Engineer: How does a binder grip a surface crowded with carboxylates, with arginines and a little nonpolar character mixed in? That is the problem at this site on a CBS domain-containing protein from Hyphomicrobiales.

The target is: MHQFLEQTVDRYMTRDVRTVSCDLTMDKLNDLFASDDFNAYPVVDDQREAIGLVTKFDFLKCFAITLSSVVPHYDELMRRAVSDVMIHEFIYVGPTTKLARVLQLMVEHRLRSIPVMGGGRNLVGIISREDVMRALRDSTRGD

The starting nanobody is: EVQLVESGGGVVQPGGSLRLSCVASRITRKLYSMAWYRQTPGNQRDWLATILSSGDANYADSVKGRFTVSRDNAKNTVYLQMNSLRPEDTALYYCRDSVYGYWGQGTLVTVSS

Predicted complex (target, then binder):
């Protein structure tokens, strides 16, 4: 447990982050969710700065029927840009953030993964619940 | 932050045409995806069209074939050409920066005889 408190995000994060362009359409995002089995994609601009986050949940929310809404036109929604529906203000951490802080954020906000940002909005990785669990296992083994 | 200013609204007869403009200022990088919406009193804003940074455009079924969105990146301006206007097109028209989520103030279009 003491080793876990000393660990930082950069040791356990995934560096090869799968991202989507802000100009990607919802139908192409649907294809990615079907093929890659990821729950979320950071949305980046042409300089790889993270500008948003889109999850399977956010995608599905676009099709939800509410008492106050007319049923959305499926084909119209599929033609819209990801940037039209993405989360703009998302939780992120830095590479030197302690894993204990990441765990607090995941529990408090019920997050499955958190983008890792370097200087400015430069996306450098993503850290998942599985990554944090791996760090816990490593710490309990005394490695 | 980006500022968006719509213009070109006015009163037009049914079957007429109008061209709306949306000029963006305070841009730190460039314009990415931009969209047009409209709103009638007591209703939510309805999506009309999105133009991608590539210039590719998508339209709501209600306006497809009558409205055309275009952009002039040198002027940081997005246009909405509205043809074959109908009384139900009467609304406050907004442009939106989809990437940063900013809205313009709106420009009023009235279609009446």
């Amino acid at each position: 447990m003491h080793q876990f408190l000393e660990q930082t995000v950069d040791r356990y994060m995934t560096r090869d982050v799968r991202t989507v362009s802000c100009d990607l359409t919802m139908d192409k995002l649907n294809d990615l969710f079907a093929s890659d089995d990821f729950n979320a994609y950071p949305v980046v601009d042409d300089q790889r700065e993270a500008i948003g986050l889109v999850t399977k949940f956010d995608f599905l929310k676009c099709f939800a029927i509410t008492l106050s809404s007319v049923v959305p036109h499926y084909d119209e929604l599929m033609r819209r840009a990801v940037s039209d529906v993405m989360i703009h203000e998302f939780i992120y951490v830095g590479p030197t953030t302690k894993l204990a802080r990441v765990l607090q954020l995941m529990v408090e906000h019920r997050l499955r993964s958190i983008p890792v940002m370097g200087g400015g909005r430069n996306l450098v990785g993503i850290i998942s619940r599985e990554d944090v669990m791996r760090a816990l296992r490593d710490s309990t083994r005394g490695d | 932050e980006v500022q968006l200013v719509e213009s070109g609204g006015g009163v037009v007869q049914p079957g007429g045409s109008l061209r709306l403009s949306c000029v963006a200022s305070r841009i730190t990088r460039k314009l990415y995806s931009m969209a047009w919406y409209r709103q009638t009193p007591g209703n939510q804003r309805d999506w009309l069209a999105t133009i991608l940074s590539s210039g590719d455009a998508n339209y709501a079924d209600s306006v497809k074939g009558r409205f055309t969105v275009s952009r002039d990146n040198a002027k940081n301006t997005v246009y909405l050409q509205m043809n074959s206007l109908r009384p139900e097109d009467t609304a406050l028209y907004y442009c939106r920066d989809s990437v940063y989520g900013y809205w313009g103030q709106g420009t009023l279009v009235t279609v009446s005889s």

Analyst: Every structure and outcome here is a computer prediction, not a measurement. Numbering runs sequentially along each chain, without an antibody scheme. At the start, the binder's CDR1 faces target D45, D46 and E49, while CDR2 meets D23, R79 and D84. CDR3 lies against target C22, I51, S83, D84 and H88, and the framework reaches E76, R79 and R80.

Engineer: For binding to the target, is the S98E mutant an upgrade or a downgrade?

Analyst: A predicted downgrade. In CDR3, S98 rests against target S83 and D84, hydrogen-bonding to D84 and, through its backbone, to H88. The mutant has no reliable pose, but glutamate beside D84 plausibly brings repulsion and crowding.

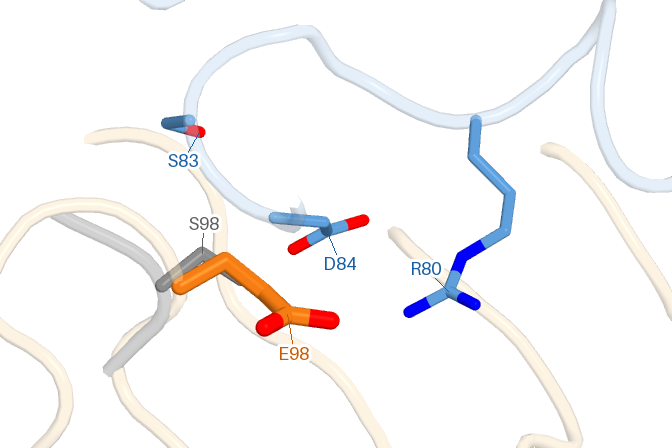
S98E overlaid on the earlier pose near target R80, S83 and D84, with the old side chain gray, the new one orange and target residues blue. Each close-up shows one of several predicted models, with close polar atoms joined by dashes; the text goes by what most predictions agree on, which may be fewer bonds.

Engineer: With V99F, is binding tightened or loosened?

Analyst: Loosened, by the look of the prediction. V99 in CDR3 nestles against target C22 and I51, and its backbone bonds to H88. Phenylalanine may fit poorly there, though its placement is too uncertain to tell.

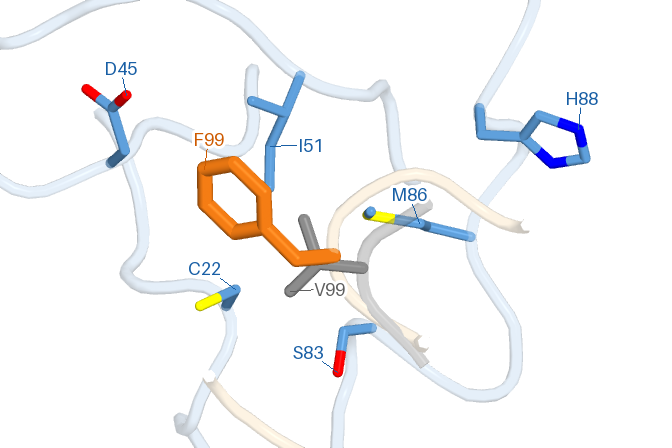
V99F among target C22, I51 and H88.

Engineer: Is the effect of S53D on affinity enhancing, neutral or detrimental?

Analyst: Detrimental, as modelled. S53 in CDR2 hydrogen-bonds to target D23. No dependable structure emerges for the mutant, but two facing carboxylates would likely repel.

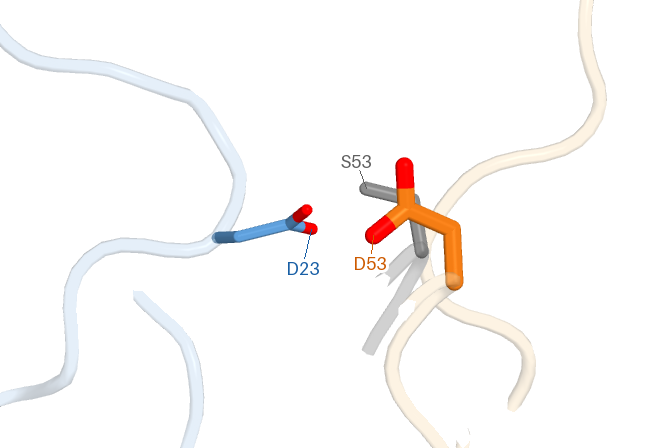
S53D beside target D23.

Engineer: What happens to binding when the binder carries R29L?

Analyst: Predicted binding deteriorates sharply. R29 in CDR1 forms salt bridges with target D45 and E49 and a hydrogen bond with Q47. A leucine side chain can supply none of these, which probably explains the loss, although the mutant cannot be placed with confidence.

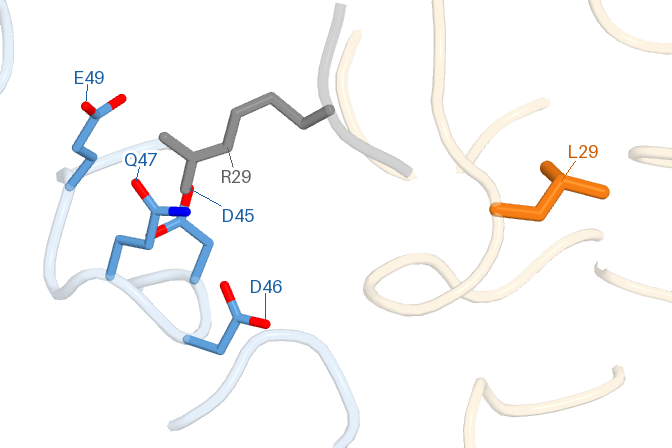
R29L overlaid on the earlier pose near target D45, Q47 and E49.

Engineer: Is Y100E an upgrade or a downgrade?

Analyst: A computed downgrade, with no trustworthy pose. Y100 in CDR3 only grazes target H88, so its contacts do not explain this. Extra negative charge near an acidic surface may be responsible.

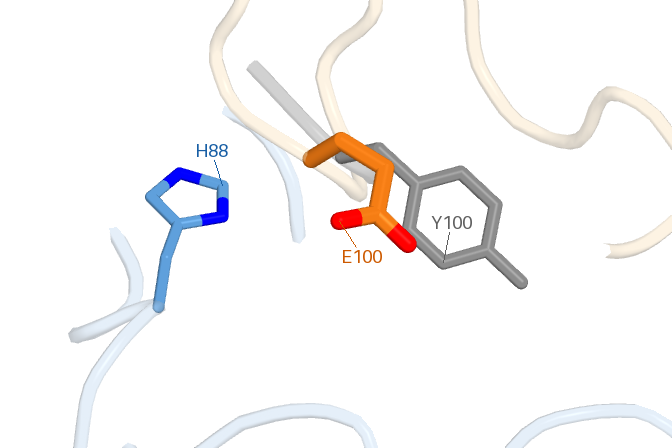
Y100E beside target H88.

Engineer: Does L52V tighten or loosen binding?

Analyst: Seemingly neither, in the prediction. Both side chains lean on target D23 from CDR2, so the shorter one appears sufficient. Binder R29 also gains packing against target E49, without a net benefit, and L52 stays.

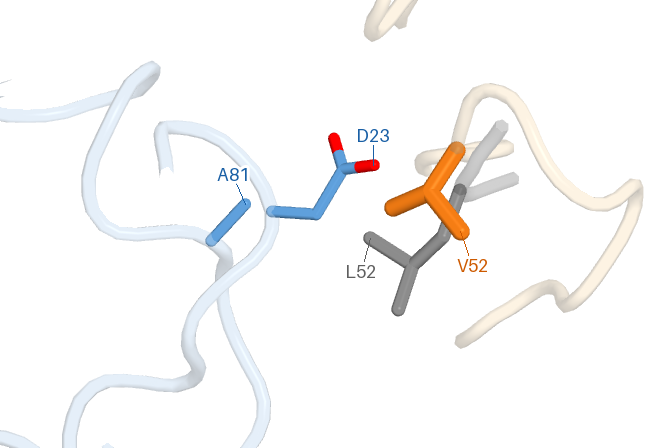
L52V near target D23 and A81.

Engineer: How would you classify T50Y: enhancing, neutral or detrimental?

Analyst: Detrimental to predicted affinity. T50 in CDR2 hydrogen-bonds to target D84. Tyrosine also has a hydroxyl, but carries it at the end of a bulky ring that may not fit. The mutant's geometry remains unsettled.

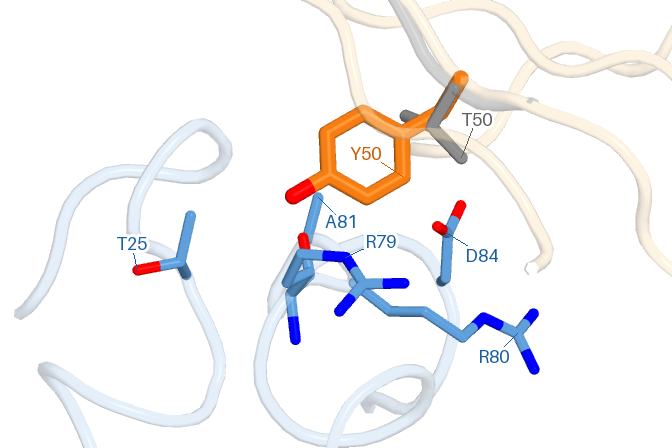
T50Y overlaid on the earlier pose near target R79, R80 and D84.

Engineer: What happens to binding with R29K?

Analyst: It is expected to stay level. Lysine keeps the salt bridges to target D45 and E49 while dropping the hydrogen bond to Q47. Taken with the leucine result, this suggests that positive charge is what matters here. The working design keeps R29.

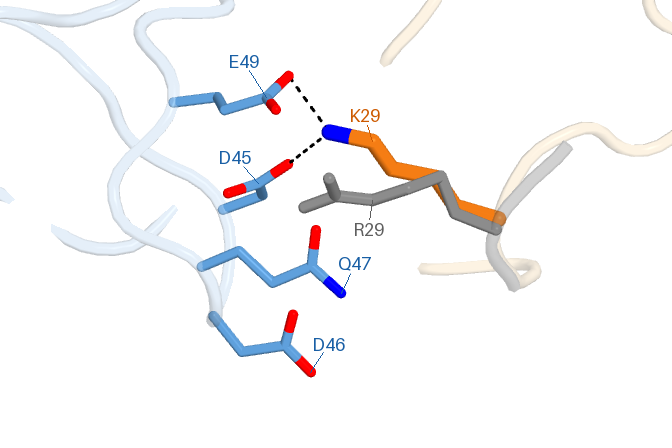
R29K facing target D45, Q47 and E49.

Engineer: Is V99Y an upgrade or a downgrade?

Analyst: Neither; a sideways move in predicted binding. Tyrosine retains target I51, gives up C22 and the backbone bond to H88, and both touches and hydrogen-bonds to D45. Binder S98 loses its packing against target D84. The hydroxyl may offset the cost of a ring, as phenylalanine cannot. The mutation is not kept.

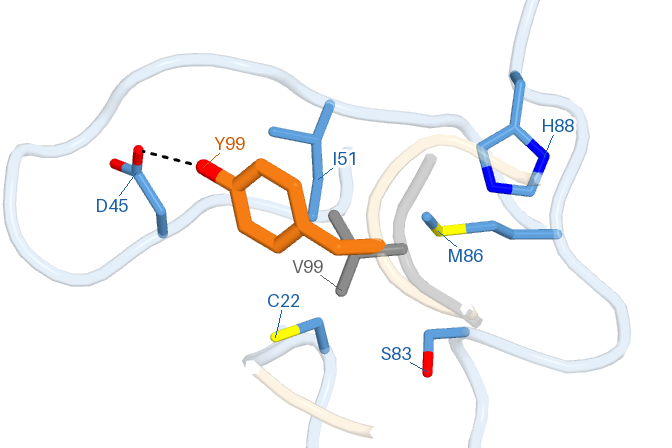
V99Y among target C22, D45, I51 and H88.

Engineer: With S53K, is binding tightened or loosened?

Analyst: Seemingly neither, as computed. The hydrogen bond to target D23 gives way to a salt bridge with D46, and binder W47 replaces D61 in packing against target E76. It looks like an even trade, so S53 remains.

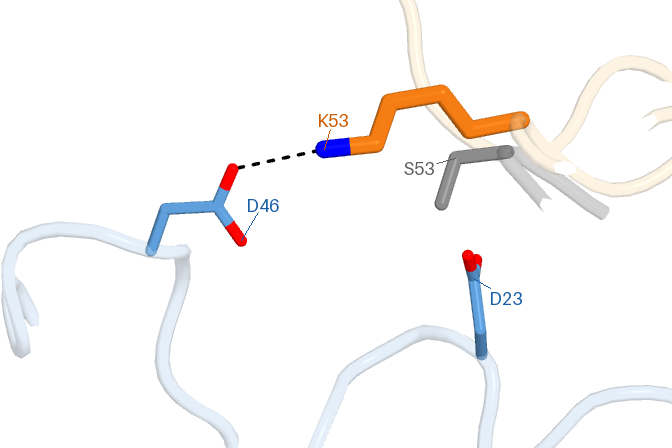
S53K near target D23 and D46.

Engineer: Is K30N enhancing, neutral or detrimental?

Analyst: Detrimental, the prediction says. K30 in CDR1 forms a salt bridge with target D46. The mutant yields no convincing pose, but a neutral amide cannot replace that charge pair, which is the likely cost.

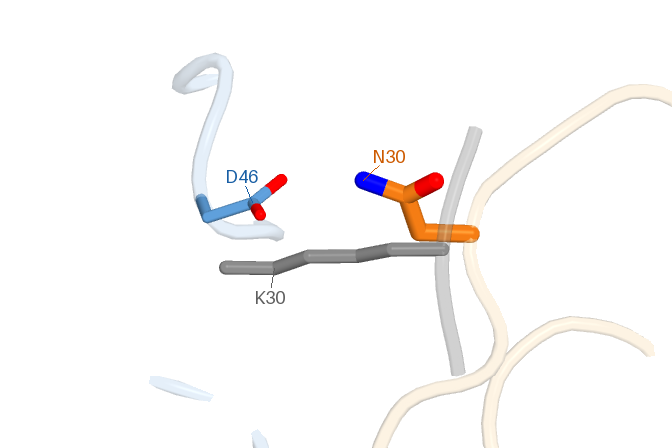
K30N beside target D46.

Engineer: What happens when the binder carries G101N?

Analyst: Modelled binding improves. G101 in CDR3 hardly reaches target H88, whereas asparagine settles against it. Elsewhere, binder Y32 gains packing with target D46, W47 with target E76, and D61 hydrogen-bonds to target H73. Filling space beside H88 may help seat the wider interface. G101N enters the working design.

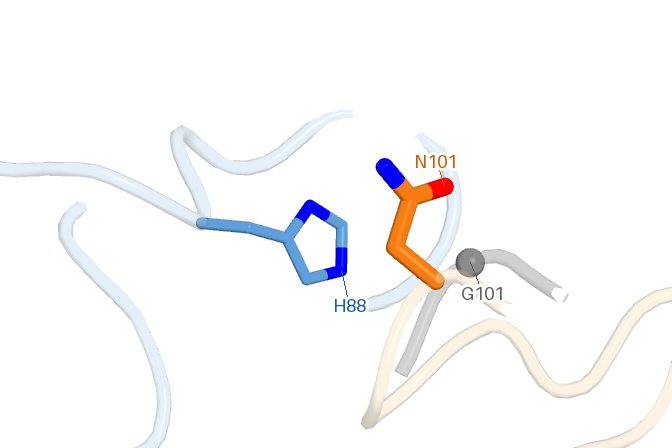
G101N beside target H88.

Engineer: On that background, is V99A an upgrade or a downgrade?

Analyst: A predicted upgrade. Alanine lets go of target I51 but keeps C22 and the backbone bond to H88. Binder S33 and S53 gain backbone hydrogen bonds to target D23, and binder Y32 bonds to the backbone of target D46. A smaller side chain may let the other loops settle closer. The working design now carries G101N+V99A.

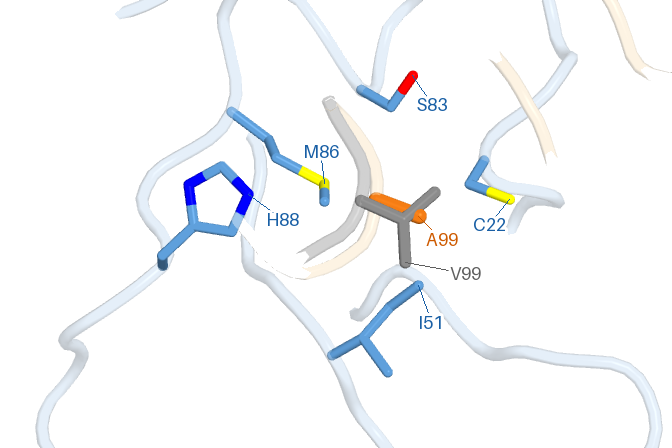
V99A among target C22, I51 and H88.

Engineer: Does S98H tighten or loosen binding?

Analyst: It loosens it, going by the prediction. Histidine preserves the contacts with target D84 and H88 but loses S83. In CDR1, R29 gains contact with target Q47, and Y32 shifts packing from target D46 to D23. Meanwhile, binder K30 loses its salt bridge to target D46, and S33 its backbone bond to target D23. As with glutamate, extra bulk may disturb the fit, so S98 stays.

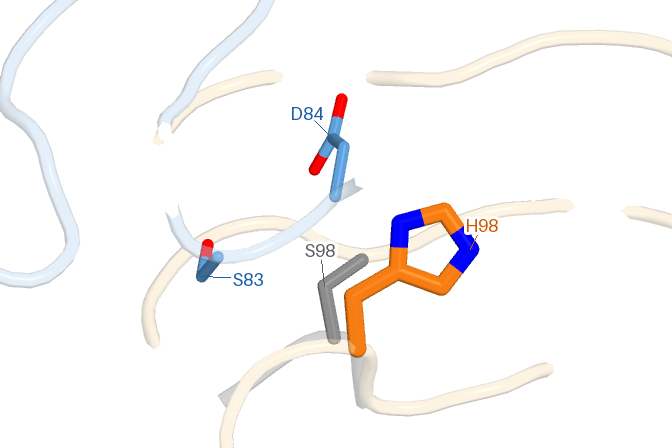
S98H near target S83 and D84.

Engineer: How does Y32L classify: enhancing, neutral or detrimental?

Analyst: Enhancing, for computed affinity. In CDR1, leucine still sits against target C22 and D45, but gives up tyrosine's packing and hydrogen bond with D46. Binder S33 also loses its backbone bond to target D23. These losses do not explain the gain; perhaps a compact aliphatic group fits more easily. The working design becomes G101N+V99A+Y32L.

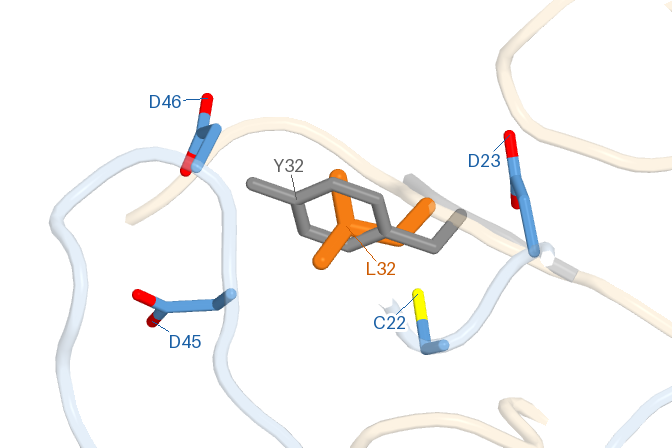
Y32L among target C22, D23, D45 and D46.

Engineer: Is restoring valine with A99V an upgrade or a downgrade?

Analyst: A downgrade, as modelled. In the working design, A99 now only brushes target C22, I51, S83, M86 and H88. Valine recovers packing with C22 and I51 and the backbone bond to H88, so contacts alone would mislead us. Alanine is favored with either tyrosine or leucine at binder position 32, possibly because it leaves more room, and it stays.

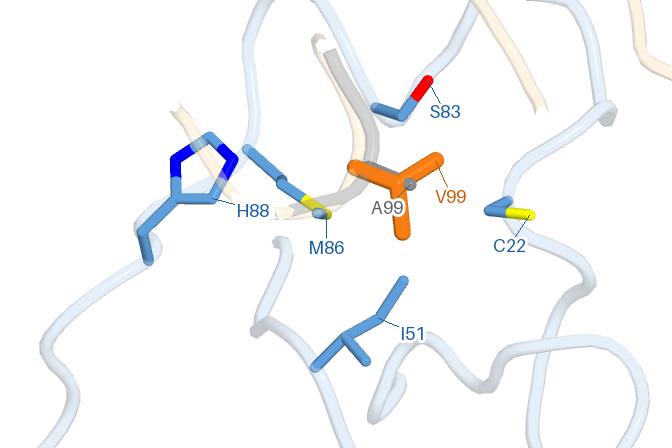
A99V among target C22, I51 and H88.

Engineer: What happens to binding with K30R?

Analyst: It probably stays level, according to the prediction. Arginine keeps the salt bridge to target D46, though not lysine's packing against it. Set beside the asparagine result, this again points to charge. K30 is retained.

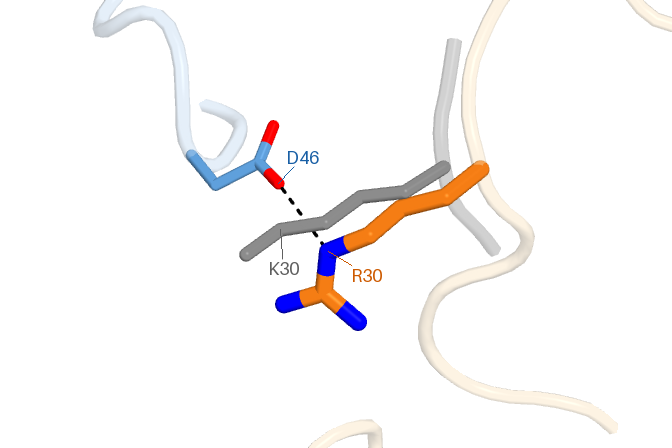
K30R beside target D46.

Engineer: With Y100N, is binding tightened or loosened?

Analyst: Loosened, in the prediction. Unlike in the starting design, binder Y100 now hydrogen-bonds to target D45 and lies against I51. Asparagine loses both and merely skims target H88, presumably because it is too short. Y100 stays.

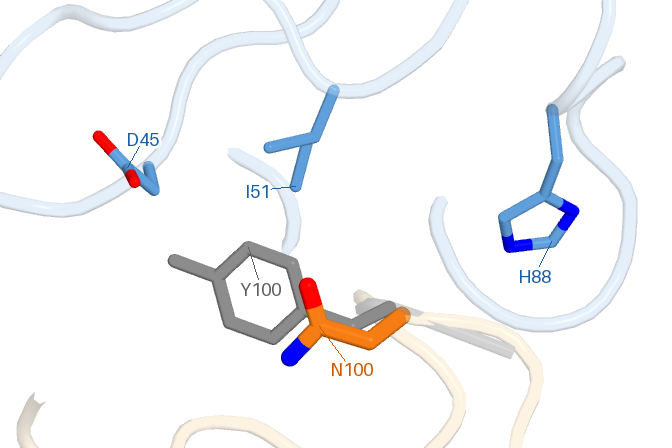
Y100N near target D45, I51 and H88.

Engineer: Which design comes out best overall?

Analyst: Y32L+V99A+N101 from G101N gives far better predicted binding than the start, with a confidently modelled interface.

Its sequence is: EVQLVESGGGVVQPGGSLRLSCVASRITRKLLSMAWYRQTPGNQRDWLATILSSGDANYADSVKGRFTVSRDNAKNTVYLQMNSLRPEDTALYYCRDSAYNYWGQGTLVTVSS

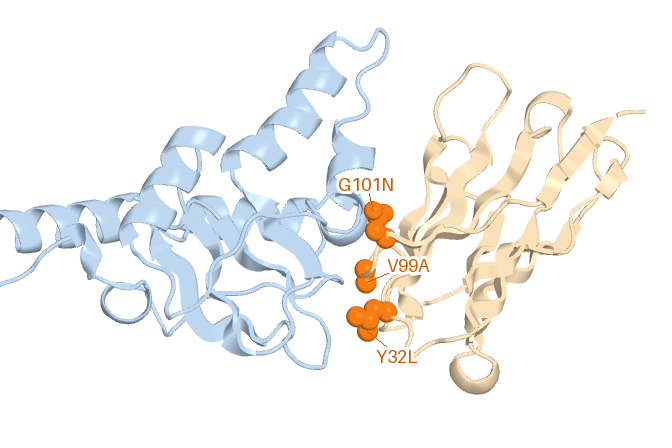
The whole final complex, with the target pale blue, the binder pale orange and the side chains from Y32L+V99A+G101N as orange spheres.

Engineer: So what does this target want from a binder?

Analyst: The predictions favor positive charge at binder positions 29 and 30, facing target D45, E49 and D46, and either lysine or arginine serves. They also favor small hydroxyl side chains at binder 50 and 98, bonding to target D84. Binder S53 does the same for target D23, although a lysine reaching target D46 does about as well.

For packing, they prefer leucine to tyrosine at binder 32, against target C22 and D45, and accept leucine or valine at binder 52. In CDR3 they favor alanine at 99, tyrosine at 100 to span target D45 and I51, and asparagine at 101 against target H88. Binder Y37, W47, N58, Y59 and D61 cover the target patch of E76, R79 and R80, though no mutant tests them.

The changes to avoid, on these predictions, are neutralizing binder 29 or 30, adding acids at 53, 98 or 100, putting bulky groups at 50 or 98, placing phenylalanine at 99, and shortening the tyrosine at 100.